Reshaping a nanobody against an ASCH domain-containing protein

The surface this nanobody covers, on an ASCH domain-containing protein from Actinomycetes, centres on an exposed beta strand. Loops, helical residues and another strand surround it, mixing hydrophobic patches with acidic and basic side chains. The structures and binding outcomes described here are computer predictions, not measurements.

Target sequence: MPVAEFATPGPLRDRLVQLIRSGAKTGTSSLLGDYDAEGQPLPRLGECQALIDSTGRVVATLEITEVATMRLAEVPWEHVLAEGEGHRSVAQWREAHEEFWTAAPPEACAEVPGRDVDDDTLVVLERFRLLPDPVK

Starting nanobody: QVQLQESGGGLVQPGGSLRLSCAASGTIDDFNSMGWYRQAPGKERELVASIFFRGDTSYAESVEGRFTISRDNVKNTLYLQMNSLKPEDTAMYYCRDLYYSSWGQGTQVTVSS

Residues are numbered sequentially along each chain, not by an antibody scheme. The target's central strand runs from T65 to M70. At the start, the binder's CDR1 and CDR2 loops gather around target E66, CDR3 hydrogen-bonds to target T69, and the framework rests on target E74. Every swap is in the binder, and each candidate is compared with the parent sequence, the best design up to that point.

Candidate 1. What do S33D in CDR1, with D56E and T57N in CDR2, do to the starting design?

Result: Predicted affinity falls. In the parent, binder S33 hydrogen-bonds to target E66, D56 forms a salt bridge with target R127, and T57 only grazes target E78. Aspartate at 33 would replace a hydrogen-bond donor with a negative charge facing another, a plausible cost. The candidate has no reliable pose, so its own contacts are unknown.

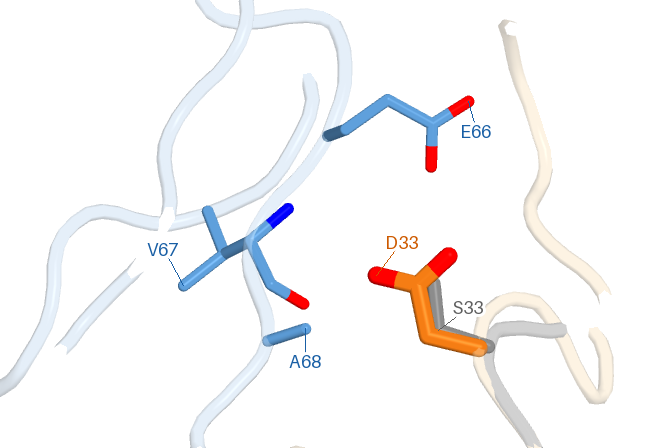
S33D laid onto the parent's pose near target E66, V67 and A68, with the old side chain gray, the new one orange and target residues blue. Each close-up shows one of several predicted models, with close polar atoms joined by dashes; the description keeps to bonds found in a majority of the models.

Candidate 2. How does the design fare with F53R and S58A, both in CDR2?

Result: This is a far better predicted binder, and it becomes the parent sequence. Binder R53 lies against target L45 and E66, as F53 did, and A58 keeps the serine's contact with target P76. Arginine may suit a spot between a leucine and a glutamate, offering a hydrocarbon stem and a positive tip, while alanine suits proline's nonpolar ring. Yet the contacts do not explain the gain: position 53 loses its backbone hydrogen bond to E66, and binder Y37 loses its bond to target E74.

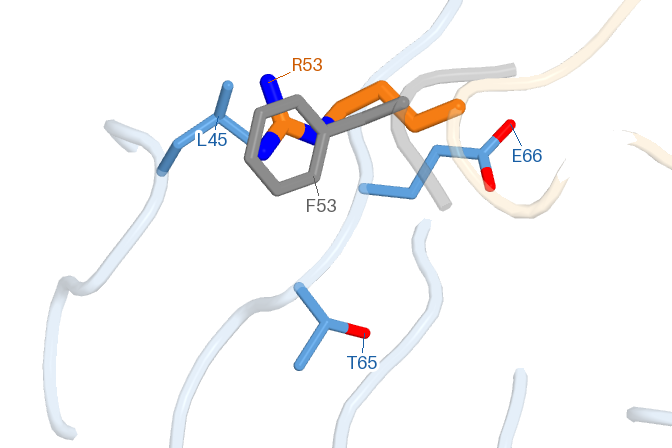
F53R beside target L45, T65 and E66.

Candidate 3. What follows from N32L in CDR1, R53W in CDR2 and Y99S in CDR3?

Result: The calculation strongly disfavors the set, and gives it no dependable pose. Binder N32 only brushes target L45, but Y99 rests on target L42 and V67 and hydrogen-bonds to the backbone of P43. Serine is probably too short to do either, and tryptophan at 53 gives up the positive charge near target E66.

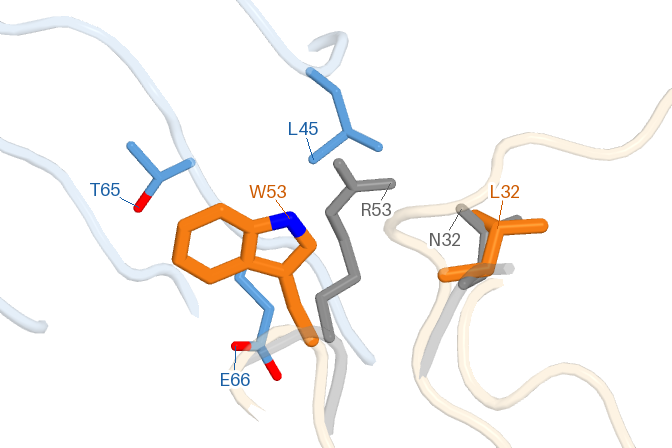
R53W and N32L on the parent's pose, with target L45, T65 and E66.

Candidate 4. Where do the CDR2 swaps F52Y and A58V lead?

Result: Predicted affinity drops sharply. Binder F52 sits among target E66, M70, P76 and L125, and A58 also meets P76. Tyrosine would bring a hydroxyl into a largely nonpolar patch, and valine's branch might crowd the proline. With no settled pose, both remain guesses.

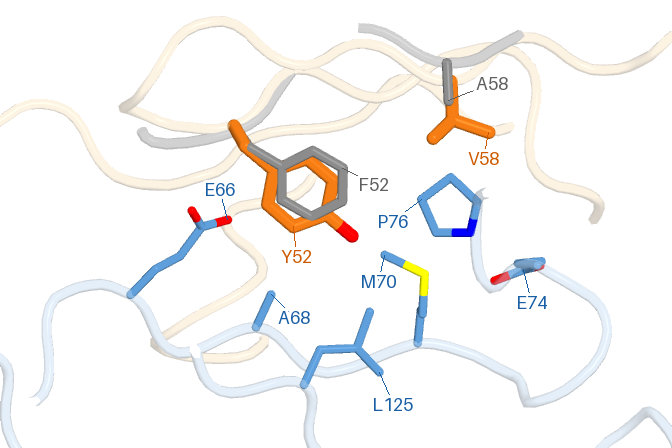
F52Y and A58V on the parent's pose, among target E66, M70, P76 and L125.

Candidate 5. What about S33T in CDR1, with L98F and Y99K in CDR3?

Result: The swaps are expected to hurt badly, and the model cannot place this binder with confidence. Binder L98 lies on target A68 while its backbone hydrogen-bonds to T69, so a bulky ring might disturb that pairing. Lysine at 99 removes the ring from target L42 and V67. Threonine at 33 keeps a hydroxyl for target E66 but adds a methyl group.

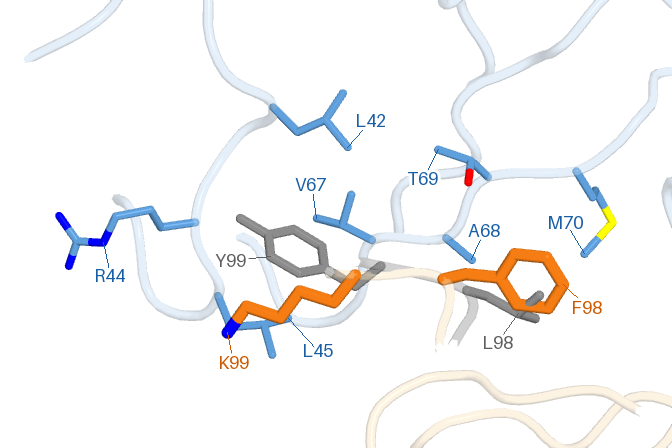
L98F and Y99K on the parent's pose, near target L42 and V67 to M70.

Candidate 6. How does S33N in CDR1 combine with R53K and R54K in CDR2?

Result: Together they are predicted to be very harmful, with no trustworthy pose. Both lysines preserve charge, including the potentially repulsive one that binder R54 holds near target R127. Lysine at 53 lacks arginine's broad, flat tip beside target L45 and E66, and asparagine at 33 changes the geometry of the bond to E66. Shape may matter as well as charge.

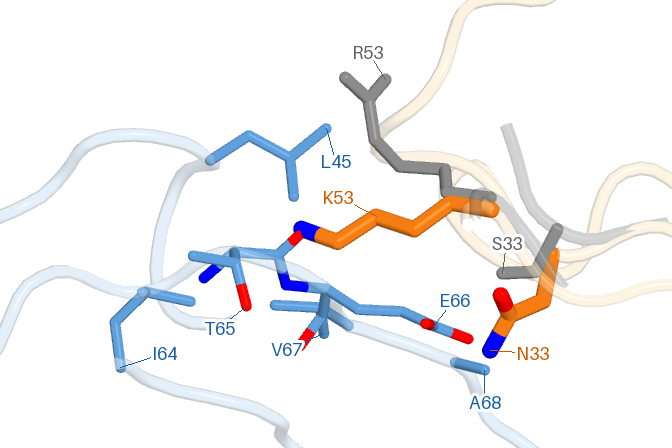
S33N and R53K on the parent's pose, by target L45, T65 and E66.

Candidate 7. What happens when S33N is paired with L98I in CDR3?

Result: The pair makes a much poorer predicted binder, lacking a clear pose. Isoleucine is as hydrophobic as leucine but branches closer to the backbone, which could alter how position 98 fits against target A68 and T69. Since the serine that bonds to target E66 also changes, neither swap can be singled out.

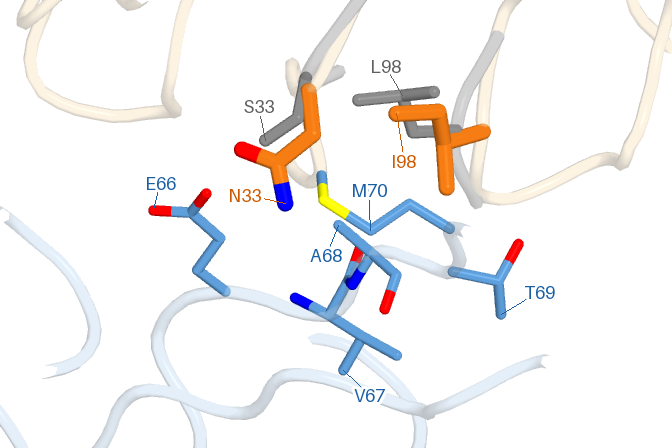
L98I and S33N on the parent's pose, along target E66 to M70.

Candidate 8. What is the effect of R54Q in CDR2, with R96I and Y99M in CDR3?

Result: Predicted affinity falls steeply, and no firm pose emerges. Glutamine at 54 removes the like charge near target R127, which in principle is welcome. However, binder R96 hydrogen-bonds to target T69, backbone included, and isoleucine's side chain cannot. Methionine at 99 likewise lacks a donor for the backbone of target P43. Those losses may outweigh any relief.

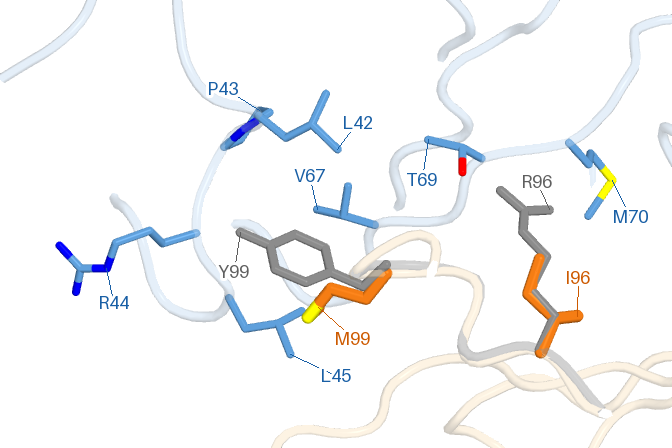
Y99M and R96I on the parent's pose, near target L42, P43, V67 and T69.

Candidate 9. How do F52M in CDR2 and S101L in CDR3 compare with the parent?

Result: They are heavily disfavored by the calculation, which leaves the pose unresolved. Methionine keeps position 52 hydrophobic but offers no flat ring to target M70, P76 and L125. Leucine at 101 removes the hydroxyl that bonds to target T69. Either change could be responsible.

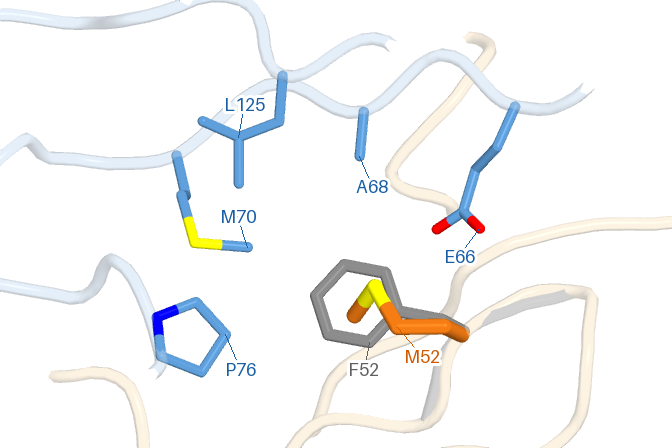
F52M on the parent's pose, amid target E66, A68, M70, P76 and L125.

Candidate 10. What comes of S33Y in CDR1 and D56H in CDR2?

Result: This pair is expected to hurt a great deal, and it yields no convincing pose. Tyrosine retains a hydroxyl, but probably holds it too far out to copy the bond from binder S33 to target E66. In this parent, D56 lies against target E78. Histidine removes an acid from beside an acid, so charge repulsion there does not explain the result.

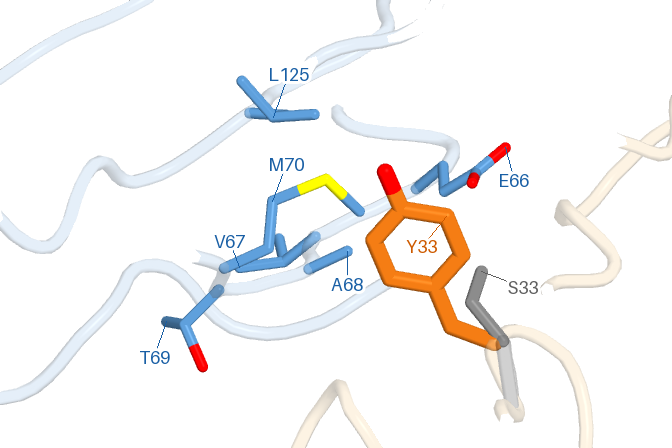
S33Y on the parent's pose, near target E66, A68, M70 and L125.

Candidate 11. How does the design respond to F52W and R54T in CDR2, with Y99H in CDR3?

Result: Predicted affinity rises, and these swaps join the parent sequence. Binder W52 keeps the phenylalanine's contacts with target E66, M70, P76 and L125, and its larger ring also reaches A68. T54 removes the positive charge near target R127 and hydrogen-bonds to E66 through both backbone and side chain. H99 preserves the bond to the backbone of target P43 and the contact with V67, while trading L42 for R44. Fuller packing and better polar pairing may both contribute, but the credit belongs to the set.

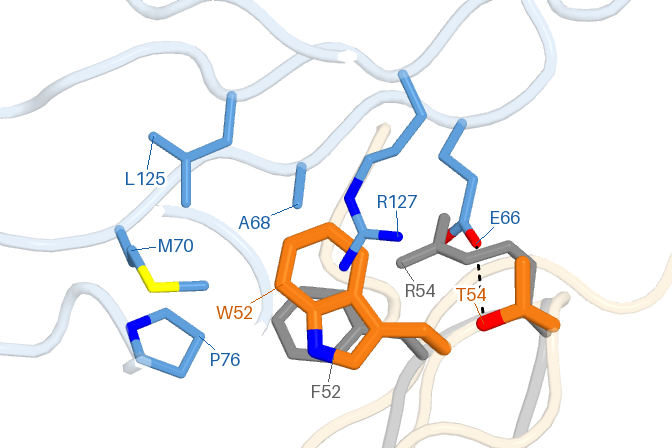
F52W and R54T with target E66, A68, M70, P76, L125 and R127.

Candidate 12. What do D56T in CDR2, with H99Y and S101T in CDR3, bring?

Result: The candidate is a far poorer predicted binder. In the current parent, binder D56 forms a salt bridge with target R127 despite lying close to acidic E78. T56 still touches E78 but loses the bridge. Y99 returns to target L42, keeping V67 and the P43 bond, while T101 merely skims target T69 instead of bonding to it. Elsewhere, binder W52 leaves target M70 and P76, and R96 loses a bond to T69. Binder Y37 regains its bond to target E74, apparently too little to offset the wider loosening.

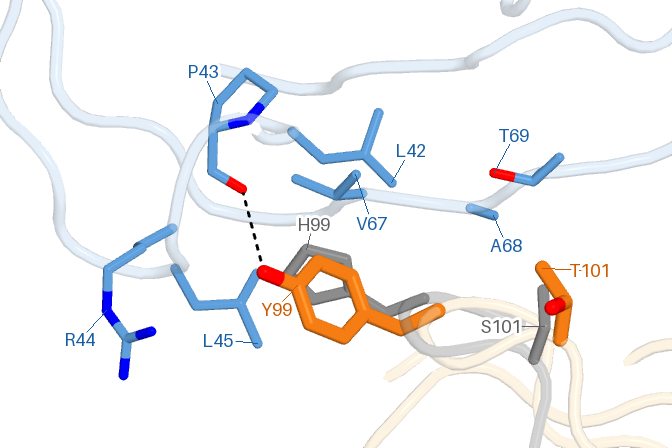
H99Y and S101T near target L42, P43, R44, V67 and T69.

Candidate 13. What changes with D30S in CDR1 and D56L in CDR2?

Result: The combination is predicted to be very harmful, with no reliable pose. Binder D30 has no steady contact with the target, which makes D56L the likelier cause. Leucine cannot pair with target R127 and would put a nonpolar group between it and E78. An effect of D30S on loop shape remains possible.

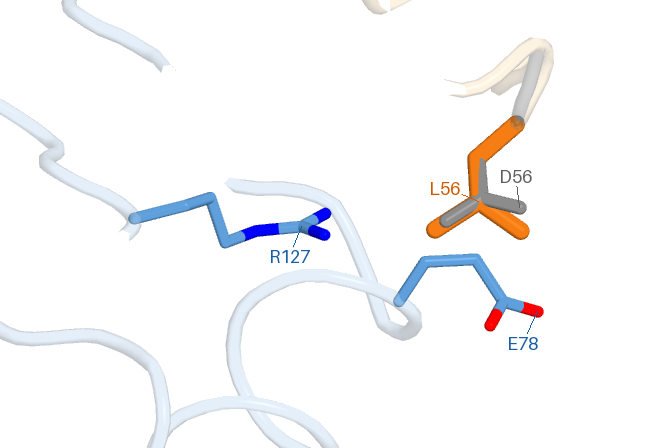
D56L on the parent's pose, with target E78 and R127.

Candidate 14. How do N32I in CDR1, with R53N and T54Y in CDR2, turn out?

Result: Predicted affinity falls a long way, and the pose is uncertain. Binder R53 now adds hydrogen bonds to the backbone of target T65 and, through its own backbone, to E66. Short, neutral asparagine is unlikely to match its reach. Tyrosine at 54 may be too long to repeat threonine's bond to E66, while N32 has only a glancing contact with target L45 to lose.

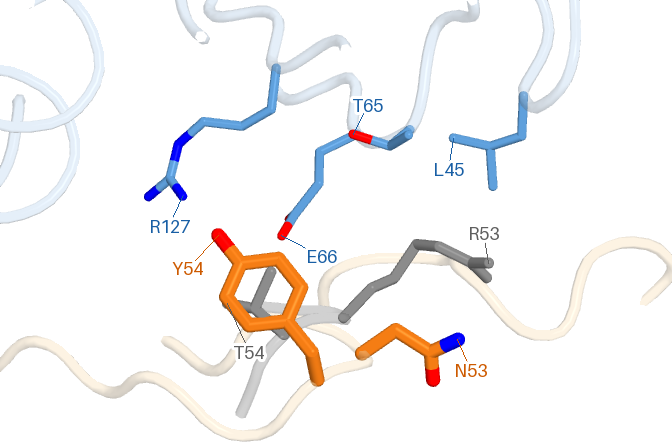
R53N and T54Y on the parent's pose, by target L45, T65, E66 and R127.

Candidate 15. What does the calculation make of N32D in CDR1 and Y100S in CDR3?

Result: It strongly disfavors them and finds no dependable pose. Binder N32 and Y100 only brush target L45 and R44, respectively, so the contacts do not explain the drop. The new acid may be unwelcome near target E66, or these residues may support the shapes of their loops.

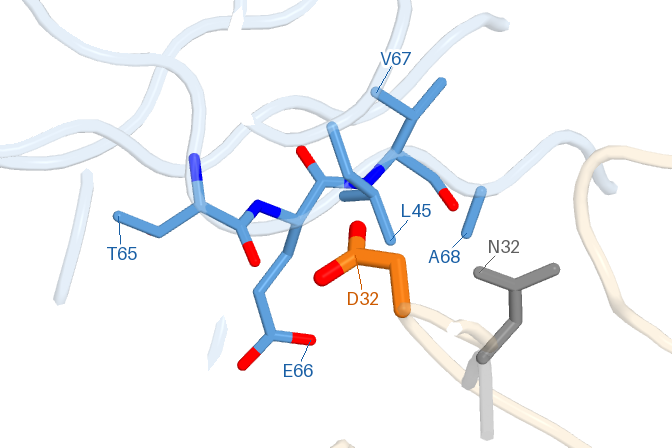
N32D on the parent's pose, near target L45, T65 and E66.

Candidate 16. Where does the design stand with L98S and H99Y, both in CDR3?

Result: It is a much poorer predicted binder, without a settled pose. Tyrosine at 99 served in earlier parents, so suspicion leans toward L98S, although both returns to tyrosine appear in disfavored candidates. Serine could still make backbone bonds to target T69, but it gives up leucine's hydrophobic cover of A68.

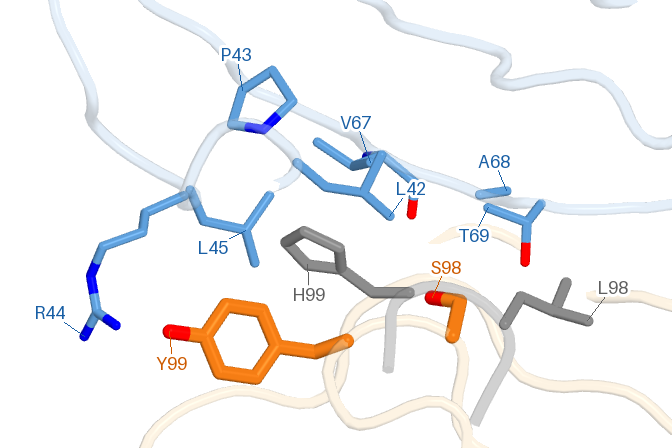
H99Y and L98S on the parent's pose, near target P43, R44, V67, A68 and T69.

Candidate 17. What results from T54W and D56Y in CDR2, with L98V in CDR3?

Result: These swaps are expected to hurt severely, and the model offers no firm pose. Large rings replace the binder's threonine that bonds to target E66 and the aspartate that pairs with target R127. Valine at 98, shorter than leucine and branched earlier, may also cover target A68 less well.

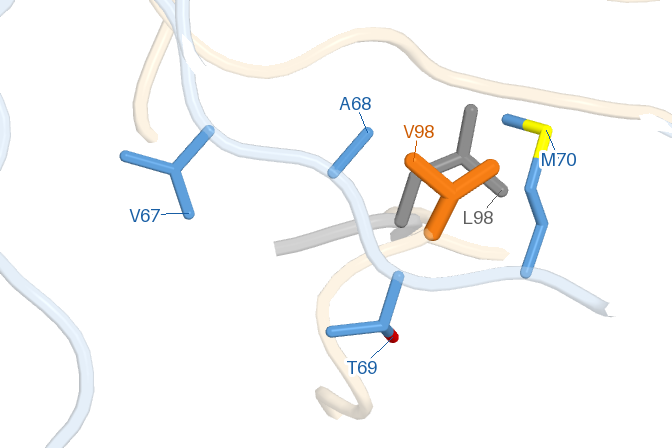
L98V on the parent's pose, beside target V67, A68, T69 and M70.

The best design overall is candidate 11, which differs from the start by F52W, F53R, R54T, S58A and Y99H. It is a far better predicted binder than the starting nanobody, although its modelled interface is only moderately confident.

Final nanobody: QVQLQESGGGLVQPGGSLRLSCAASGTIDDFNSMGWYRQAPGKERELVASIWRTGDTAYAESVEGRFTISRDNVKNTLYLQMNSLKPEDTAMYYCRDLHYSSWGQGTQVTVSS

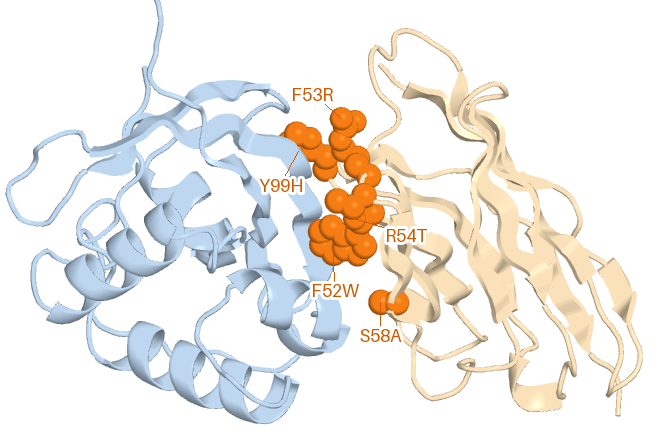
The whole final complex, with the target pale blue, the binder pale orange and side chains that differ from the start as orange spheres.

What does this target want from a binder? No swap is tested alone, so the preferences are inferences. Around target E66, the predictions favor small hydroxyl side chains at binder positions 33 and 54, and arginine at 53. They favor a large aromatic ring at 52, best seen with tryptophan, over target A68, M70, P76 and L125, with a small alanine at 58 beside P76. Aspartate at 56 supplies the partner for target R127.

In CDR3, the predictions favor leucine at 98, covering target A68 and pairing its backbone with T69, while R96 and S101 add hydrogen bonds to that threonine. Position 99 suits a ring that can hydrogen-bond to the backbone of target P43, with histidine in the best design.

The predictions argue against larger or acidic residues at 33, bulky rings at 54, replacing D56 or L98, and stripping the polar groups that meet target T69. They also advise caution with seemingly conservative swaps, and with lightly touching loop residues such as N32 and Y100.